A site that combines an exposed loop, small hydrophobic side chains and charges of both signs poses a mixed chemical problem. A binder must fit the nonpolar surface while repaying every polar group for the water it displaces. The target in this study, a starvation-inducible DNA-binding protein from Solirubrobacterales, presented such a site.

Target sequence: MSTLSTDHHPTLRHADREAIGVELQAVLAILTDLALTGKHAHWNVQGPSFRALHLQLDELVDAWREAADTVAERAVALGHAPDGRIATIADQTPLPVLEAGPQLDRELLVALTRILTEAIGAIRERMDRLEDVDTVTADLLHGVVATLEEQTWMIRAQTA

Starting minibinder, 75 residues: MGRYGEALARYLREVLRAYGPPNLGLSRAEIRRVVKEEVPDFDPESPEELREAYDDYEEARERVKEAAREAERRR

A model of the two together, with the target as the first chain:
């Protein structure tokens, strides 16, 4: 009785909602990592491009935090409690890790390009799995990916 | 090096060649992936083997960084 009575979503089975929740948690970990990494870089960047990167990184962090909130709230809407705790994020994120300490601007641009490329690839894999499960959630991730790809282009353009 | 160190060092040298010395930080998920791909006996559900892999990563990272600093001094 309780199992049947709790599956009220008109187009999504309980098992599908569980699978979507797993994918959204993985994306949340990536976006939360990006936001923390962006602040670390913002505090530690040095070099001729300091002012441009210092300011740009805060704008990027704001965008990544907003994307993380969007993803987390979708998970809530589907009946899942997103986990934003630091130990969980540290365990789940697939992204490379910036070194501690000062970040030389030219090297930071290369590192950020790599990190963003890895984030885009990881999110696309999750998005592709969702295309046949829930197009509403996949469409949400399309927006996240498009934004990240635009941001990556703008970062990469500074390495030319 | 420990049980997983050679696999991790090999991967880190590839990262170094592609991205340079500041880019040798690996997430725990990356460490698990690299070890799983190269060491058939690795059990990613074992807390003891996970700790060993993470410790081996730190050792491999330091060795790769030191080798890079040594090569730079010779130029």
């Amino acid at each position: 009785m309780s199992t049947l009575s709790t599956d009220h979503h008109p187009t999504l089975r309980h098992a599908d909602r569980e699978a979507i929740g797993v994918e959204l948690q993985a994306v949340l970990a990536i976006l939360t990592d990006l936001a923390l990494t962006g602040k670390h870089a913002h505090w530690n960047v040095q070099g001729p491009s300091f002012r441009a990167l210092h300011l740009q990184l805060d704008e990027l962090v704001d965008a990544w935090r907003e994307a993380a909130d969007t993803v987390a709230e979708r998970a809530v809407a589907l009946g899942h409690a997103p986990d934003g705790r630091i130990a969980t994020i540290a365990d789940q994120t697939p992204l490379p890790v910036l070194e501690a300490g000062p970040q030389l601007d030219r090297e930071l641009l290369v590192a950020l390009t790599r990190i963003l490329t890895e984030a885009i690839g990881a999110i696309r894999e999750r998005m592709d799995r969702l295309e046949d499960v829930d197009t509403v959630t996949a469409d949400l991730l399309h927006g996240v990916v498009a934004t990240l790809e635009e941001q990556t282009w703008m970062i990469r353009a500074q390495t030319a | 090096m420990g049980r997983y160190g050679e696999a991790l060092a090999r991967y880190l040298r590839e990262v170094l060649r592609a991205y340079g010395p500041p880019n040798l930080g690996l997430s725990r998920a990356e460490i698990r992936r690299v070890v799983k791909e190269e060491v058939p006996d690795f059990d990613p559900e074992s807390p003891e083997e996970l700790r060993e892999a993470y410790d081996d990563y730190e050792e491999a990272r330091e060795r790769v960084k030191e080798a890079a600093r040594e090569a730079e001094r010779r130029r």

All structures were modeled, and every binding effect was predicted from them rather than measured. Each candidate was made from, and compared with, the best design so far, termed the incumbent. All mutations were in the binder.

## Candidate 1: Y19K, G25A, L26F

Binder Y19, in helix 1, rested against target R114. In the following loop, G25 shared a backbone hydrogen bond with target V97, which L26 grazed. In our computational screen, Y19K, G25A and L26F together were predicted to weaken binding. The V97 bond survived, but K19 scarcely reached R114. Binder L24 gained packing, while P22, N23 and S27 lost contacts, suggesting an unfavorable loop rearrangement attributable to no single mutation.

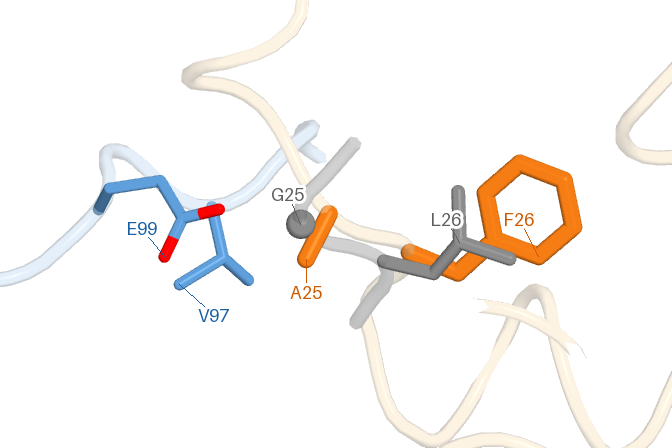
G25A and L26F are shown near target V97 and E99, with old side chains gray, new ones orange and target residues blue. Only one of the repeated predictions is pictured each time, with dashes for its possible hydrogen bonds; the text counts only contacts that most of the models share.

## Candidate 2: P22N, G25K

These loop mutations replaced the proline lying against target E107 and the glycine bonded to target V97. With P22N and G25K in place, predicted binding fell. N22 hydrogen-bonded to E107, and K25 kept the backbone bond while adding packing against V97. The contacts did not explain the decline, although replacing proline and glycine may have altered the loop's preferred shape.

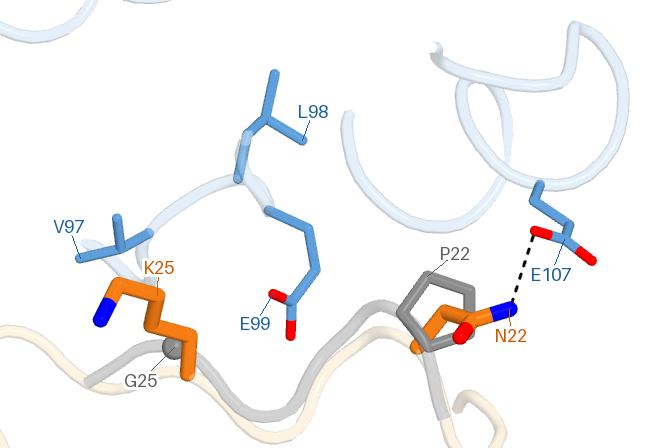
G25K and P22N are shown with target V97, L98, E99 and E107.

## Candidate 3: Y11F, E30R

Binder Y11, in helix 1, brushed target R114, while E30, in helix 2, formed a salt bridge with it and lay against target P96. Compared with the incumbent, the Y11F/E30R variant was predicted to bind more weakly. F11 made no lasting contact, and R30 paired with target E118 instead. The new bridge may have been poor compensation for placing a positive charge near R114, though neither mutation was tested alone.

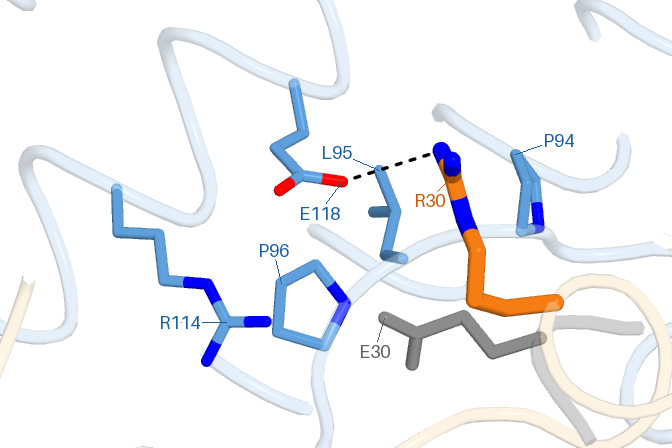
E30R is shown with target P94, L95, P96, R114 and E118.

## Candidate 4: G25E, L26V, Y54P

Binder G25 and L26 lay beside target V97, and Y54, in helix 3, lightly contacted target D91. According to the prediction, the G25E/L26V/Y54P variant bound far worse than the incumbent. It could not be placed reliably on the target. Proline may have disrupted helix 3, or glutamate may have been poorly accommodated where the backbones met.

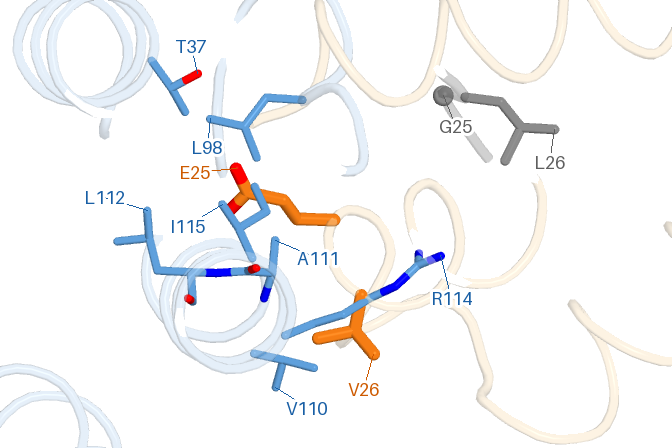
G25E and L26V are shown with the variant superimposed on the earlier design's pose, near target residues including L98, A111, R114 and I115.

## Candidate 5: R32I

Binder R32, in helix 2, formed a salt bridge with target D91 and hydrogen-bonded to its backbone. When binding was computed for R32I, the variant held the target far less strongly than the incumbent. No dependable bound arrangement emerged. Isoleucine offers neither charge nor a side-chain hydrogen-bond donor, so this isolated mutation suggested that R32 was an anchor.

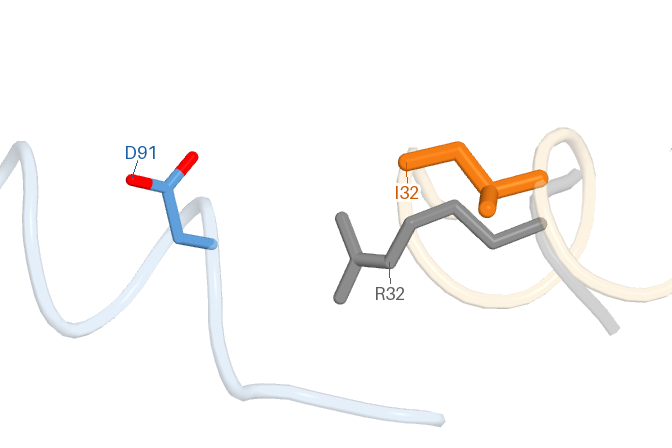
R32I is shown beside target D91.

## Candidate 6: V15L, S27M, A29V

Binder loop residue S27 sat against target T93 and hydrogen-bonded to the backbone of T93 and L95. V15, in helix 1, grazed target R114, and A29, in helix 2, skimmed target D91 through P94. The screen predicted that V15L, S27M and A29V would greatly weaken binding. The binder's position became uncertain. Loss of the serine hydroxyl was a plausible cause, but all three mutations added bulk.

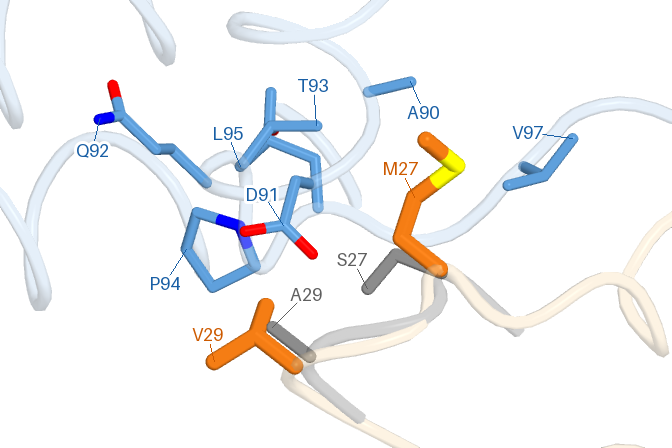
S27M and A29V are shown with target A90 through L95 and V97.

## Candidate 7: Y19F, R61Y

Binder Y19 leaned on target R114, and R61, in helix 3, formed a salt bridge with target E99. With Y19F and R61Y in place, predicted binding stayed about level, and the incumbent was retained. F19 preserved the packing, suggesting that the hydroxyl was dispensable, while Y61 hydrogen-bonded to E99. The binder loop exchanged contacts, with L24 settling against target P96 and L98 and P22 leaving target E107.

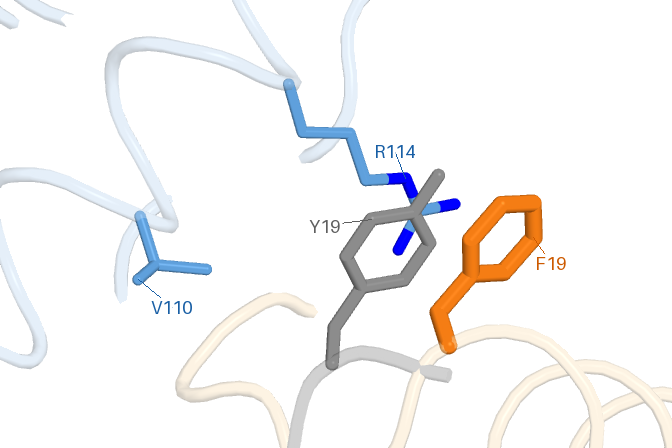
Y19F is shown with target V110 and R114.

## Candidate 8: S27Q

This mutation changed only the loop serine bonded to the backbone of target T93 and L95. Against the incumbent, S27Q was predicted to bind far more weakly. Modeling yielded no trustworthy placement. Glutamine can also form hydrogen bonds, so polarity alone appeared insufficient. As the earlier methionine variant also suggested, this position probably required a short side chain able to approach the target backbone closely.

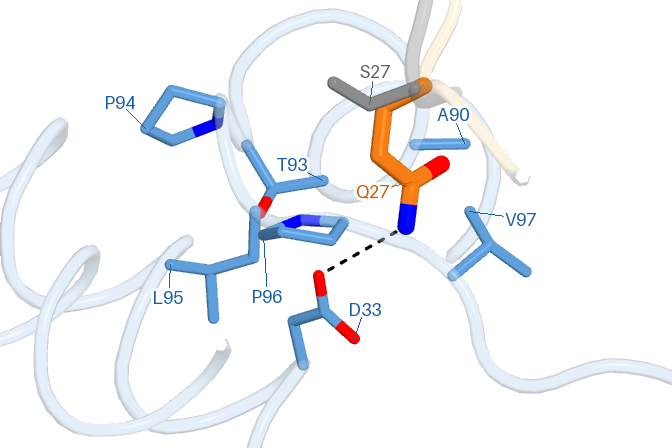
S27Q is shown with target D33, A90 and T93 through V97.

## Candidate 9: Y19H

Histidine replaced the helix 1 tyrosine that lay against target R114. According to the prediction, Y19H bound about as well as the incumbent, which remained the starting design. H19 kept the packing and hydrogen-bonded to R114, while binder N23 traded its R114 bond for bonds to target E99 and Q103. Different flat rings apparently served similarly beside the arginine.

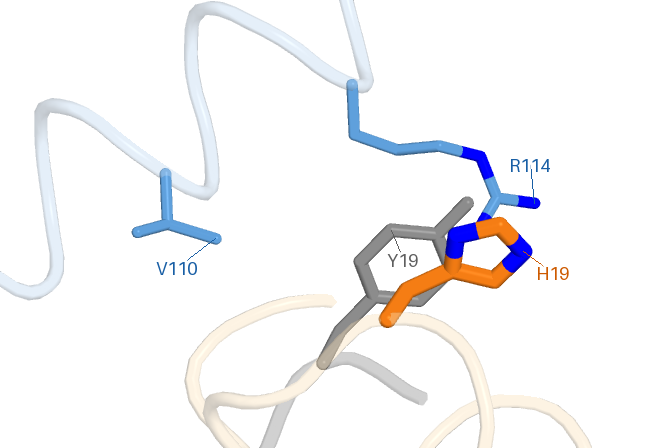
Y19H is shown with target V110 and R114.

## Candidate 10: N23L, K65R

Binder loop residue N23 contacted target A111 and made a backbone hydrogen bond to target R114, whereas K65, in helix 3, scarcely reached target E99. Assessed computationally, the N23L/K65R variant bound more strongly and became the incumbent. R65 formed a salt bridge with E99, which L23 only brushed, and binder L24 settled against target P96, V97 and L98. Arginine's reach and better burial of L24 may both have helped, although similar L24 packing had appeared earlier without a net benefit.

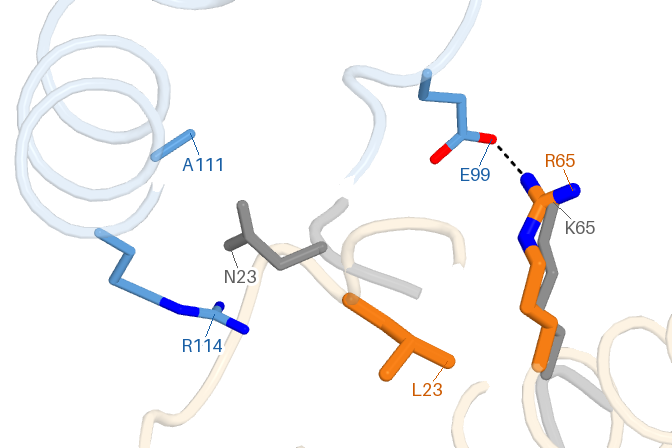
N23L and K65R are shown with target E99, A111 and R114.

## Candidate 11: P21I, R63E

Neither P21, in the binder loop, nor R63, in helix 3, contacted the target consistently. In the screen, P21I with R63E was predicted to weaken binding. I21 grazed target E107, E63 remained uninvolved, and binder L24 lost its packing against target V97. That loss, or added negative charge near an acidic site, could have been responsible.

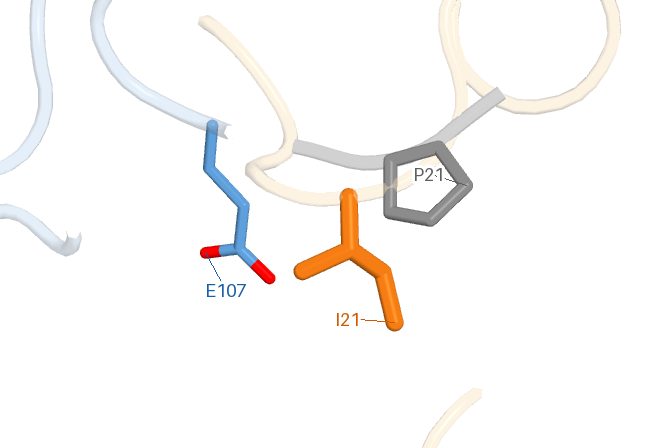
P21I is shown beside target E107.

## Candidate 12: L50A, R51A, R61Y

Within binder helix 3, L50 and R51 had no persistent target contact, while R61 paired with target E99. With L50A, R51A and R61Y in place, predicted binding rose, and all three were carried forward. Y61 hydrogen-bonded to E99, binder R65 added packing against it, and binder P22 met target V110. Tyrosine may have eased the crowding of positive charges around E99. However, it had brought no net gain alongside Y19F, before R65 was present, and the alanines could have acted indirectly.

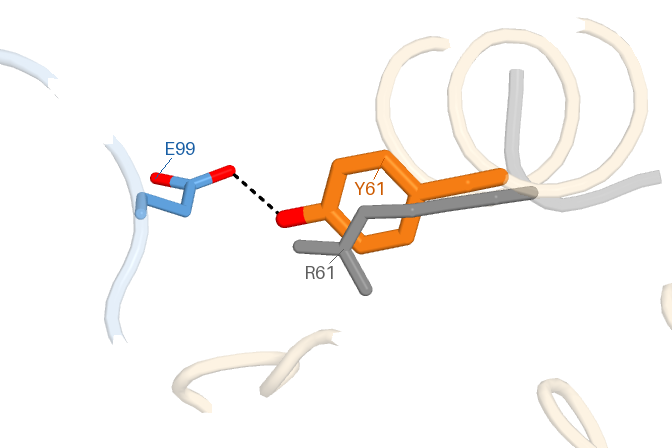
R61Y is shown beside target E99.

## Candidate 13: L23A, P40G, P47E

Binder L23 lightly touched target E99, while P40, in a loop, and P47, in helix 3, made no sustained contact. Relative to the incumbent, the L23A/P40G/P47E variant was predicted to bind more weakly. Its contacts were essentially unchanged and offered no explanation. Removing two prolines may have made the fold more flexible.

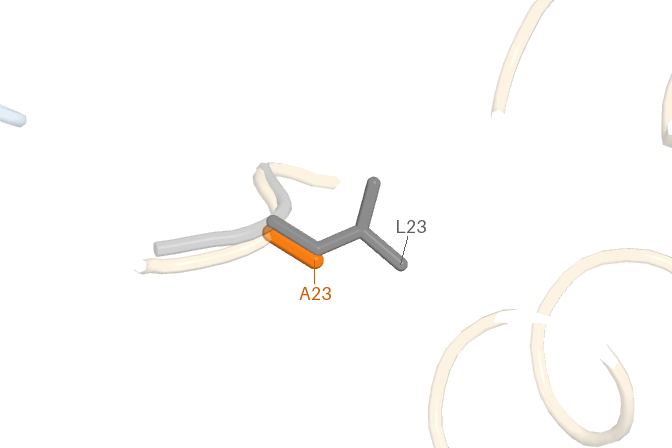
L23A is shown, with no target residue close enough to draw.

## Candidate 14: S46D

Binder S46 occupied the loop before helix 3 and had no regular target partner. According to the prediction, S46D bound much as the incumbent did, and it was not kept. D46 likewise found no partner, consistent with a position outside the interface.

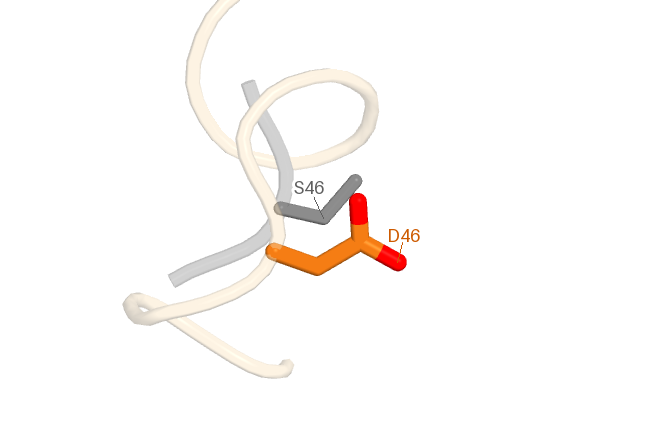
S46D is shown, with no target residue within drawing range.

## Candidate 15: A29L, Y61I

Binder A29 skimmed target D91 through P94, and Y61 hydrogen-bonded to target E99. When its binding was computed, the A29L/Y61I variant roughly matched the incumbent and did not replace it. L29 rested against target T93 and P94, while I61 lost contact. A gain may have offset a loss, or neither interaction may have mattered much.

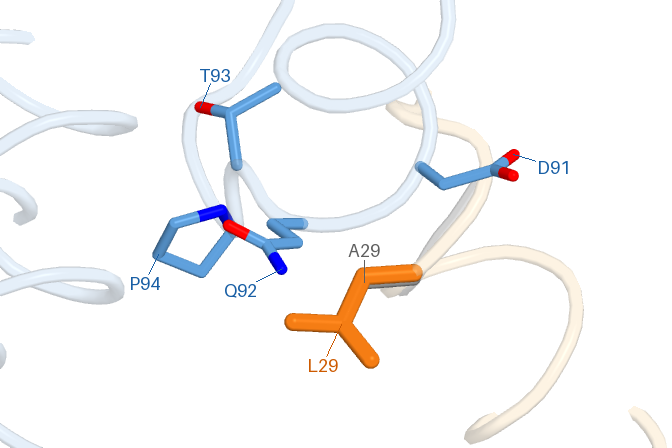
A29L is shown with target D91, Q92, T93 and P94.

## Candidate 16: E58R

Binder E58, in helix 3, made no stable target contact. The screen predicted that E58R would leave binding essentially unchanged, and the incumbent stood. R58 also remained unengaged, suggesting that extra positive charge achieved little without a partner.

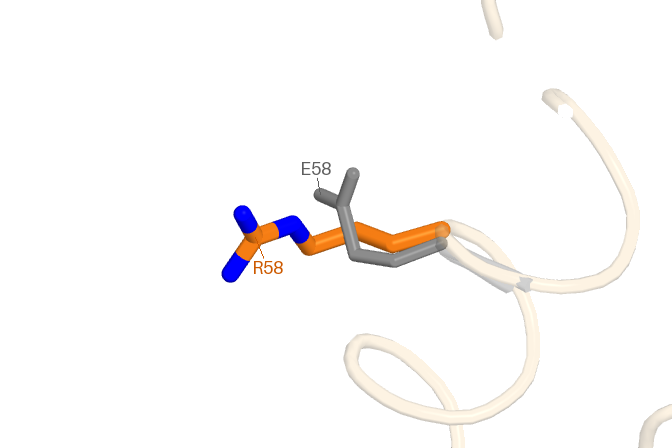
E58R is shown, with no target residue near enough to include.

## Candidate 17: P21I

In the incumbent, binder loop residue P21 now grazed target V110. With P21I alone in place, predicted binding rose, and the mutation was retained. I21 only brushed target E107, but binder R69 gained a salt bridge to it. Binder P22 lost its V110 packing and a backbone bond to target R114, and Y61 lost its bond to target E99. The benefit was therefore probably indirect, perhaps a loop adjustment that let helix 3 reach E107. The earlier decline with P21I could have reflected either R63E or the different background.

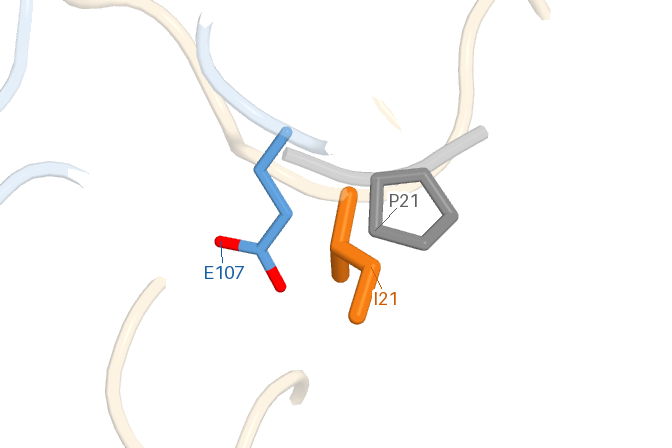
P21I is shown next to target E107.

## The resulting design

The best design was candidate 17, which carried P21I, N23L, L50A, R51A, R61Y and K65R. It was predicted to bind far better than the starting design, and its interface was modeled with confidence.

Final sequence: MGRYGEALARYLREVLRAYGIPLLGLSRAEIRRVVKEEVPDFDPESPEEAAEAYDDYEEAYERVREAAREAERRR

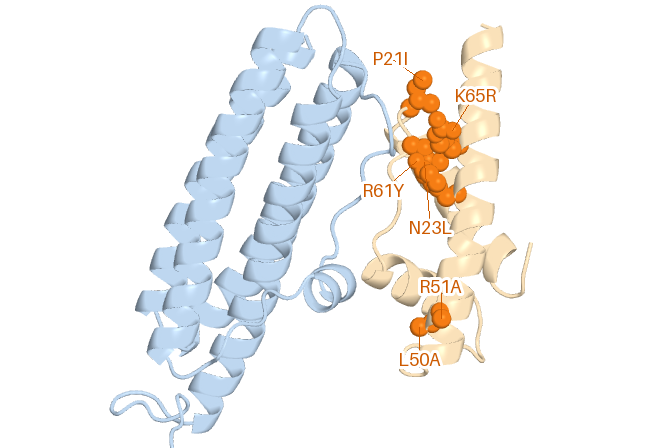
The whole final complex is shown with the target pale blue, the binder pale orange and side chains differing from the start as orange spheres.

The predictions favored a binder loop running closely along the target loop. Binder G25 bonded to the V97 backbone, the small hydroxyl side chain of S27 engaged the T93 backbone, and hydrophobic L24 nestled among target P96, V97, L98, A111, R114 and I115, although L24 itself was never mutated. Binder P22 lay against target E107, and a ring at position 19, whether tyrosine, phenylalanine or histidine, covered target R114. Around this center, the models favored arginines positioned to meet the target's acidic groups: R32 with D91, R65 with E99, and R69 with E99 and E107. Aliphatic residues at binder positions 21 and 23 accompanied improvements despite little direct contact.

The predictions argued most clearly against lengthening S27 or replacing R32 with a nonpolar residue. They also disfavored every candidate that replaced G25, reversed the charge of E30 or introduced proline within helix 3, although those mutations were tested only in combination with others.